The target is a DUF2188 domain-containing protein from Caulobacterales, and the sequence used here may be one domain of it.

Target sequence: MDVEKPTAMQIIVAWRDNKWVVLRNTTEVGAYAYRMHAMDMARTLSAEAQADGLECYMLVREQNGRWEEYPCPKP

The site lies mostly on the target's beta strands, where aliphatic and aromatic side chains sit among arginines and glutamates, and it extends into nearby loops. The binder is a nanobody, with three binding loops (CDR1, CDR2 and CDR3) on a supporting framework.

Starting nanobody: EVQLVESGGGLVQPGRSLTLSCAASGFTVSTSLSGWYRQAPGKQRELVAAIVETIIIYADSVKGRFTISRDNAKNSIYLQMNSLRPEDTALYYCAALPDTPDLETYWGQGTQVTVSS

Predicted structure:
Amino acid sequence: MDVEKPTAMQIIVAWRDNKWVVLRNTTEVGAYAYRMHAMDMARTLSAEAQADGLECYMLVREQNGRWEEYPCPKP
Amino acid sequence: EVQLVESGGGLVQPGRSLTLSCAASGFTVSTSLSGWYRQAPGKQRELVAAIVETIIIYADSVKGRFTISRDNAKNSIYLQMNSLRPEDTALYYCAALPDTPDLETYWGQGTQVTVSS
């Protein structure tokens, strides 16, 4: 089965179990001890979205358990 | 056991409205990242709308026409679809990322929305 690429990329950066987990859409792509490293992975994903012409949506679950919407980081 | 059950799809004429419902069990929607996705024939599944806490995100193609909402007491999320267009025709899925360590996304079986004259 062959389907077209999605029209958007969802980037999730979530604090869970003392790590920063990064999801591309619904797939985990990394887990990091530091927020800065997770954000670096998010920047890489955002560059991929931009190169593919995709809309980009980013949500972050902070250490305090709150979710925040972020603009997708520029590469 | 996590379950998501969508309802409310159907065949409607352009310009009309539909409300989709998604009843969740096995987890709490109020603490989850939940949303609606759709897949049209020959296309990838795409985000329509997502809700987590007070944050709501819409795909550009539905902004101003669709409204996502959540009823925590009924453990349900909804999608009000107004001013429907033929290009909105798709299988609509409810999805949720519960607040659990495995960060797994759960999907419903989908409800068909067909917009045609």

Residues are numbered sequentially along each chain, not by an antibody scheme. All structures and binding effects described here are computed predictions, and none is an experimental finding. Each mutant is built from and compared with the parent sequence, meaning the best design so far.

The binder's Ile57, in CDR2, rests against the target's Tyr57, Leu59 and Glu69, and its Thr100, in CDR3, makes a backbone hydrogen bond to target Arg16. Would serine in place of Ile57, together with glycine in place of Thr100, help or hurt the interaction?

Hurt, according to the prediction, so neither edit is kept. The mutant has no reliably modelled position on the target. Serine removes most of a nonpolar side chain and glycine makes a loop more flexible, so either could be responsible.

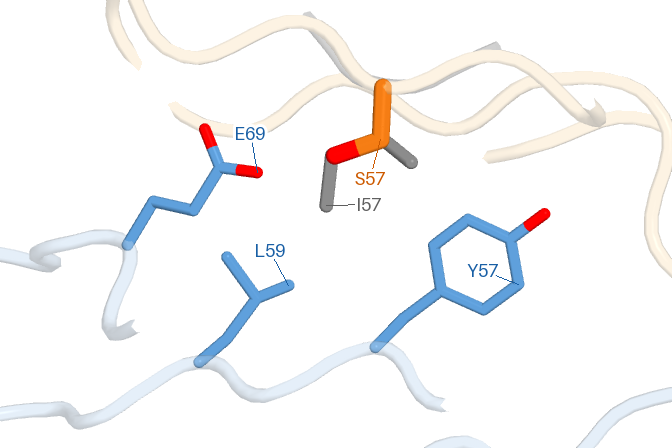
Serine in place of binder Ile57 near target Tyr57, Leu59 and Glu69, with the old side chain gray, the new one orange and the target's residues blue. Dashes in these pictures mark polar contacts in a single prediction; the discussion ignores those that don't recur across predictions.

Binder Glu53, in CDR2, lies against target Arg66 and Trp67 and hydrogen-bonds to the Trp67 backbone, while binder Pro98, in CDR3, just grazes target Arg16. With tyrosine in place of Glu53 and glutamate in place of Pro98, does the mutant bind more tightly than the parent sequence?

No, it is predicted to bind less tightly, and the parent sequence stands. The modelled complex is too uncertain to show new contacts, and this pair alone cannot tell us which edit matters.

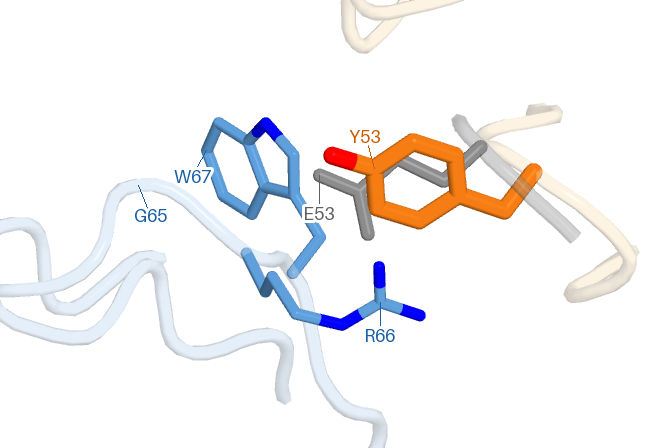
Tyrosine in place of binder Glu53, with target Gly65, Arg66 and Trp67.

Should I expect arginine in place of Glu53, the binder residue next to target Arg66 and Trp67, to leave binding intact or change it?

Expect a change for the worse. The edit is dropped, and no dependable bound structure emerges. A plausible reason is that arginine brings a positive charge close to target Arg66 and cannot accept a hydrogen bond as glutamate can.

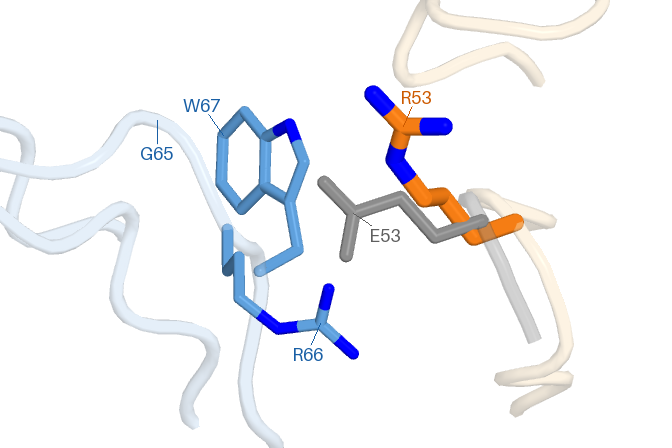
Arginine in place of binder Glu53, beside target Gly65, Arg66 and Trp67.

Binder Ile55, in CDR2, sits against target Leu59, Trp67 and Glu68. Is tyrosine in place of Ile55 a neutral change as far as binding goes?

No, it is predicted to be detrimental, so isoleucine stays. There is no trustworthy structure to explain the loss, but a long ring with a polar tip may fit poorly where a compact aliphatic side chain meets the target.

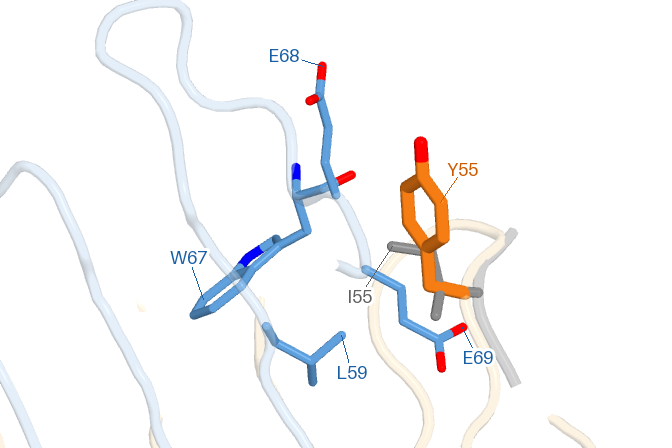
Tyrosine in place of binder Ile55, with target Leu59, Trp67, Glu68 and Glu69.

Binder Val52, also in CDR2, leans on target Trp67. How does glutamate in place of Val52 change affinity?

It probably lowers it, and the predicted loss is large, so valine is retained. The mutant cannot be placed on the target with any certainty. The likely cost is that of pulling a charged group out of water and pressing it against a largely nonpolar surface.

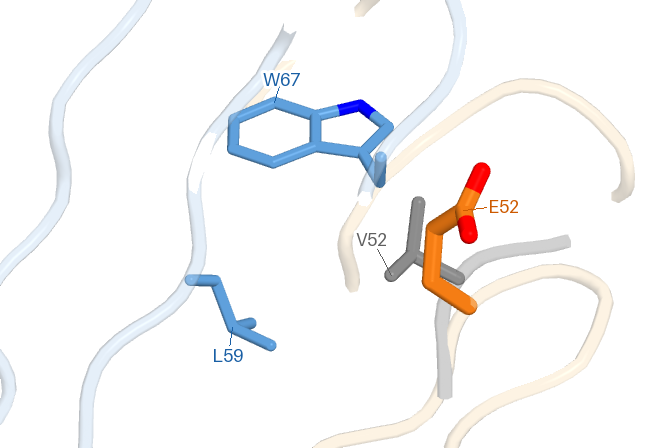
Glutamate in place of binder Val52, near target Leu59 and Trp67.

Binder Leu33, in CDR1, meets a hydrophobic patch formed by target Ile12, Leu59 and Trp67. Does phenylalanine in place of Leu33 improve complementarity at the interface?

No, predicted binding is about the same, and leucine stays. The ring touches the same residues, which suggests that the patch tolerates a larger nonpolar group. Elsewhere the binder gains contacts with target Leu23, Thr26 and Glu69 but loses a salt bridge and a hydrogen bond to target Arg16, and these shifts may cancel.

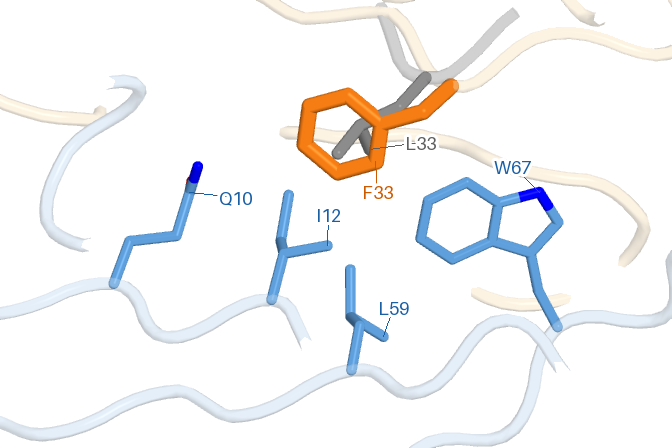
Phenylalanine in place of binder Leu33, with target Gln10, Ile12, Leu59 and Trp67.

Would isoleucine in place of the binder's Glu53, which touches target Arg66 and hydrogen-bonds to the backbone of target Trp67, help or hurt?

Hurt, and badly, in the prediction. The edit is discarded, with no credible bound arrangement to inspect. Isoleucine's side chain cannot form hydrogen bonds, so it may leave the target's backbone without a partner, and it offers no negative charge near Arg66.

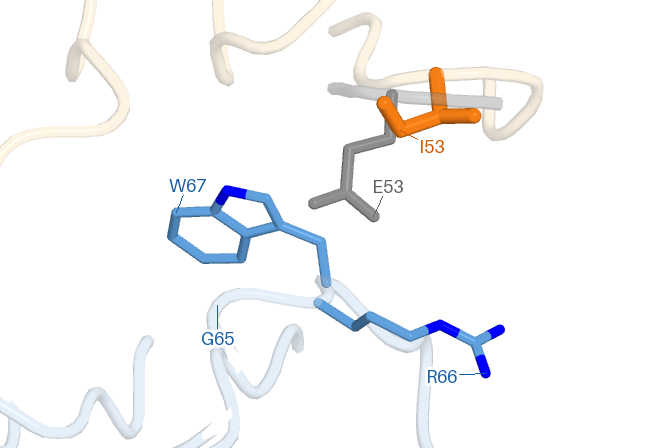
Isoleucine in place of binder Glu53, near target Gly65, Arg66 and Trp67.

Binder Leu103, in CDR3, contacts target Arg16 and Val21. Does the mutant with isoleucine in place of Leu103 bind more tightly than the parent sequence?

No, it is expected to bind about as tightly, and it is not adopted. Isoleucine reaches the same residues, as seems natural for a side chain of equal size and similar chemistry. The binder's backbone gains hydrogen bonds to target Tyr57, while its Asp99 loses the salt bridge to target Arg16.

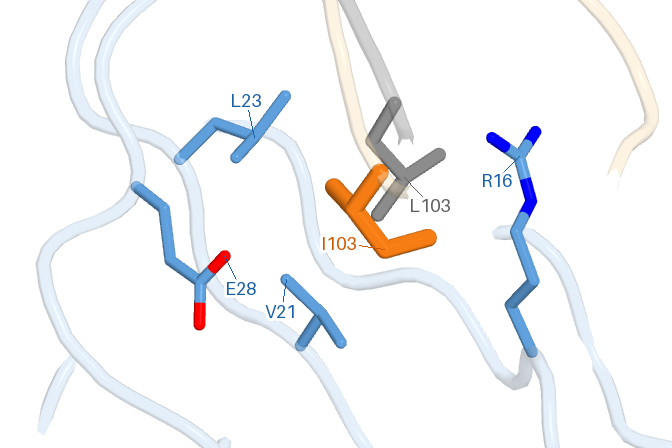
Isoleucine in place of binder Leu103, with target Arg16, Val21, Leu23 and Glu28.

Should I expect tyrosine in place of Glu53, this time alone, to leave binding intact or change it, given that this binder glutamate contacts target Arg66 and Trp67?

Change it, for the worse, in the computed result, so glutamate remains. Again the binder's placement is unresolved. Tyrosine is therefore unfavorable even without the edit at binder Pro98, perhaps because its bulky, neutral ring cannot reproduce glutamate's hydrogen-bond geometry.

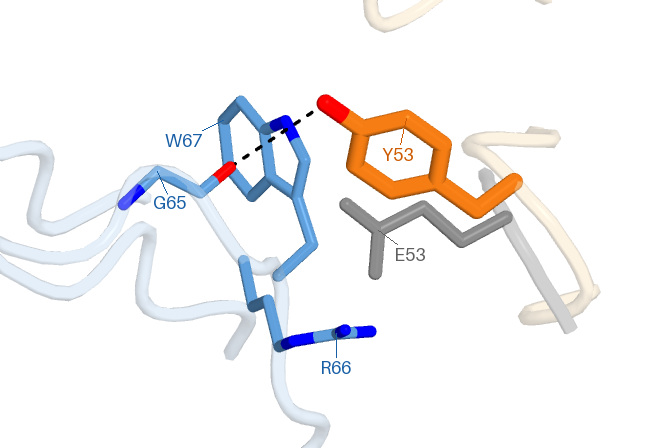
Tyrosine in place of binder Glu53, shown with target Gly65, Arg66 and Trp67.

Binder Ala59, in CDR2, only brushes target Glu55 and Tyr57. Is threonine in place of Ala59 neutral for binding?

No, it is predicted to be beneficial, and this mutant becomes the parent sequence. Threonine makes only glancing contact too, now including target Ala8, so its own contacts hardly explain the gain. It may instead adjust how the binder sits. The backbone of binder Tyr58 gains a hydrogen bond to target Tyr57, binder Lys43 reaches target Glu4, contact with target Glu69 passes from binder Ile57 to Ile55, and binder Leu47 leaves target Tyr57.

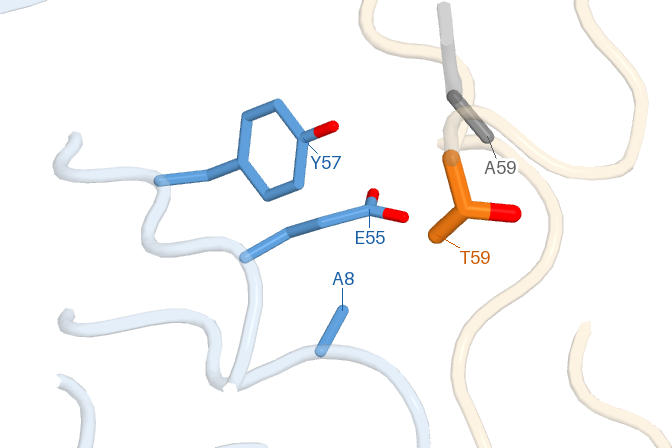
Threonine in place of binder Ala59, near target Ala8, Glu55 and Tyr57.

Binder Glu53 now touches target Trp67 and bonds to its backbone, while binder Thr59 skims target Ala8, Glu55 and Tyr57. How do glutamine in place of Glu53 and glutamate in place of Thr59 change affinity?

They probably lower it, by a large predicted margin, and neither is carried forward. The contacts do not explain this: glutamine keeps the hydrogen bond and touches target Arg66, and the new glutamate hydrogen-bonds to target Thr7. Losing the charge at binder position 53 could matter, as could adding one near target Glu55, but the effects cannot be separated.

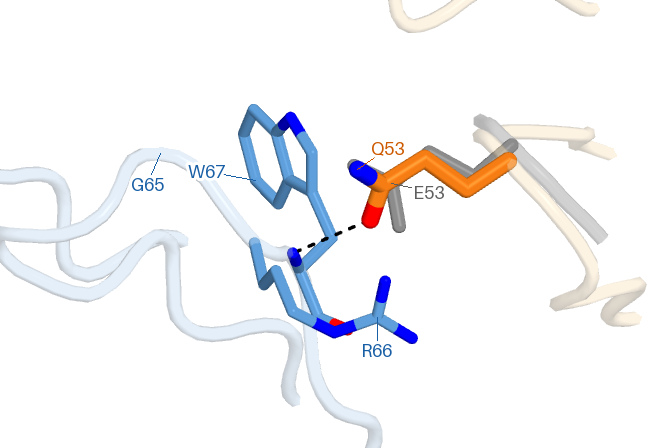
Glutamine in place of binder Glu53, with target Gly65, Arg66 and Trp67.

Binder Ile57 now lies against target Tyr57 and Leu59. Does arginine in place of Ile57 improve complementarity?

No, modelled binding worsens, and isoleucine is kept. Arginine still touches target Tyr57 and forms a salt bridge with target Glu69. However, both it and binder Val52 lose contact with target Leu59, and the backbone hydrogen bond from binder Tyr58 disappears. The salt bridge apparently does not repay these losses.

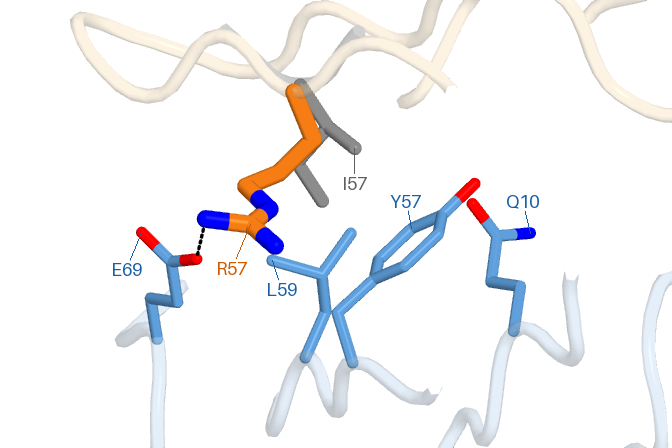
Arginine in place of binder Ile57, with target Gln10, Tyr57, Leu59 and Glu69.

With phenylalanine in place of Leu103, the binder residue resting on target Arg16 and Val21, does the mutant bind more tightly than the parent sequence?

Yes, it is predicted to bind more tightly, and it becomes the parent sequence. The ring keeps those contacts and extends to target Ala14 and Leu23, while binder Gln44 gains a backbone-to-backbone hydrogen bond with target Glu4. Phenylalanine probably covers this mostly nonpolar surface more fully than leucine or isoleucine can.

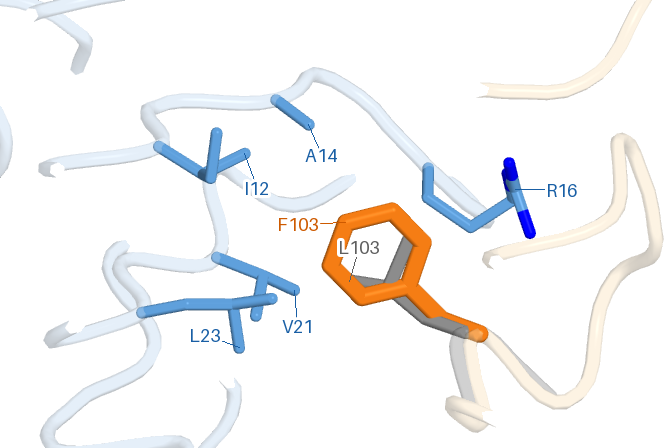
Phenylalanine in place of binder Leu103, with target Ile12, Ala14, Arg16, Val21 and Leu23.

Binder Thr54, in CDR2, has no lasting contact with the target, and binder Thr59 lightly touches target Ala8, Glu55 and Tyr57. Should I expect serine in place of Thr54, with alanine in place of Thr59, to leave binding intact or change it?

Expect a large change for the worse, so the parent sequence stands. Serine makes no consistent contact either, and alanine no longer reaches target Ala8. In the binder's framework, Glu46 loses target Pro6 and Leu47 loses target Gln10. Suspicion falls on alanine because it undoes an earlier gain, though this mutant alone cannot establish that.

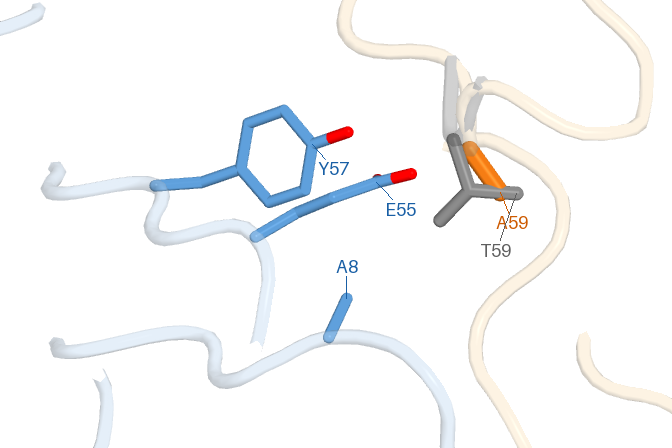
Alanine in place of binder Thr59, near target Ala8, Glu55 and Tyr57.

Taken alone, is serine in place of Thr54, a binder residue with no regular partner on the target, a neutral change?

Yes, it is essentially neutral in the prediction, and threonine stays. Serine also finds no partner. This points to alanine at binder position 59 as the likely source of the preceding loss.

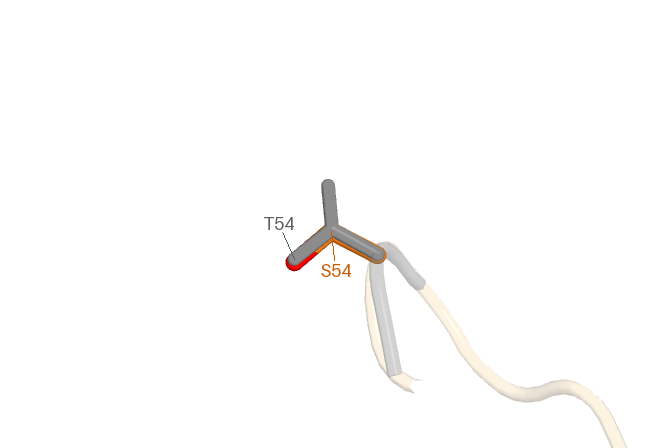
Serine in place of binder Thr54, with no target residue close enough to be drawn.

In CDR3, binder Thr100 hydrogen-bonds through its backbone to target Arg16, and binder Thr105 touches target Thr26. How do valine in place of Thr100 and histidine in place of Thr105 change affinity?

They probably raise it, going by the prediction, and both enter the parent sequence. Valine keeps the backbone bond, which needs no side-chain hydroxyl, and histidine still meets target Thr26. Binder Leu97 gains contact with target Ile12 and Leu23 as binder Phe103 releases Leu23, and a backbone bond to target Arg16 moves from binder Pro98 to Pro101. The loop may settle better as a whole, but neither edit can be credited alone.

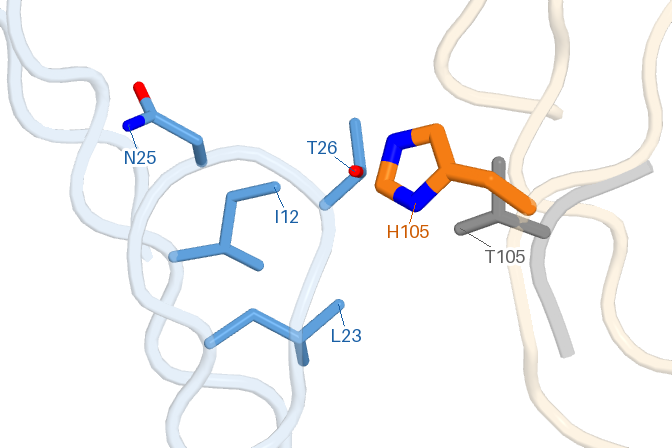
Histidine in place of binder Thr105, with target Ile12, Leu23, Asn25 and Thr26.

Does glutamine in place of Leu33, where the binder meets target Ile12, Leu59 and Trp67, improve complementarity?

No, predicted binding worsens sharply, and leucine is retained. Glutamine still touches target Ile12 and Trp67 but misses Leu59, and the binder also loses contacts with target Gln10 and Leu23. Since phenylalanine is tolerated here, the likely problem is a polar amide against a hydrophobic patch.

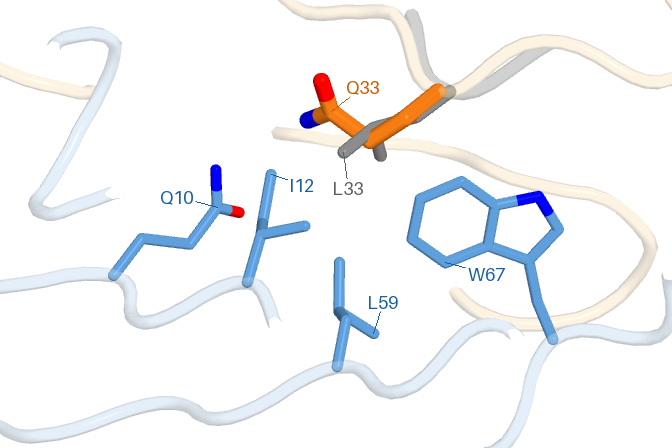
Glutamine in place of binder Leu33, with target Gln10, Ile12, Leu59 and Trp67.

Binder Thr54 still has no persistent target contact. With the edited CDR3 in the parent sequence, would serine in place of Thr54 help or hurt?

Neither, really: computed binding is about the same, and the edit is not kept. Serine again does not engage the target, so threonine's extra methyl group seems to matter little.

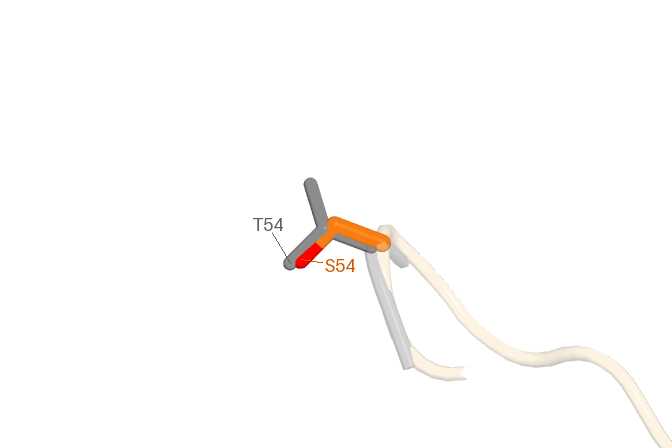
Serine in place of binder Thr54, with no target residue near enough to show.

The best design overall carries threonine in place of Ala59, valine in place of Thr100, phenylalanine in place of Leu103 and histidine in place of Thr105. It is predicted to bind far better than the starting nanobody, and its interface is modelled with confidence.

Final nanobody: EVQLVESGGGLVQPGRSLTLSCAASGFTVSTSLSGWYRQAPGKQRELVAAIVETIIIYTDSVKGRFTISRDNAKNSIYLQMNSLRPEDTALYYCAALPDVPDFEHYWGQGTQVTVSS

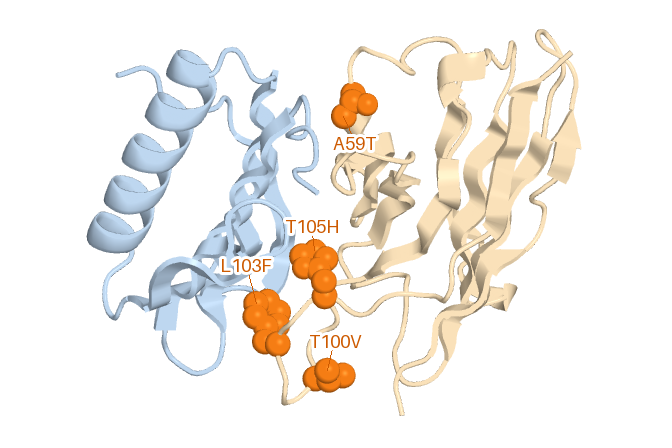
The whole final complex, with the target pale blue, the binder pale orange and the side chains that differ from the start as orange spheres.

What, then, does this target want from a binder?

The predictions favor nonpolar side chains at binder positions 33, 52, 55 and 57, covering target Ile12, Tyr57, Leu59 and Trp67. Leucine or phenylalanine serves at 33, with valine at 52 and isoleucine at 55 and 57. Alongside these, they favor binder Glu53, bonded to the backbone of target Trp67, and binder Thr59, despite its light contact.

In CDR3 they favor phenylalanine at 103, over target Ala14, Arg16 and Val21, and the pairing of binder Val100 with His105. The final model also has salt bridges from binder Asp99 to target Arg16 and Arg61, and framework contacts with the target's N-terminal loop, although no edit tests these directly.

The predictions argue against glutamine at binder position 33, glutamate at 52, tyrosine at 55, arginine at 57, a return to alanine at 59, and tyrosine, arginine or isoleucine at 53. Position 54 accepts threonine or serine about equally. Overall, they favor preserving and extending nonpolar contact over trading it for a new charged or polar interaction.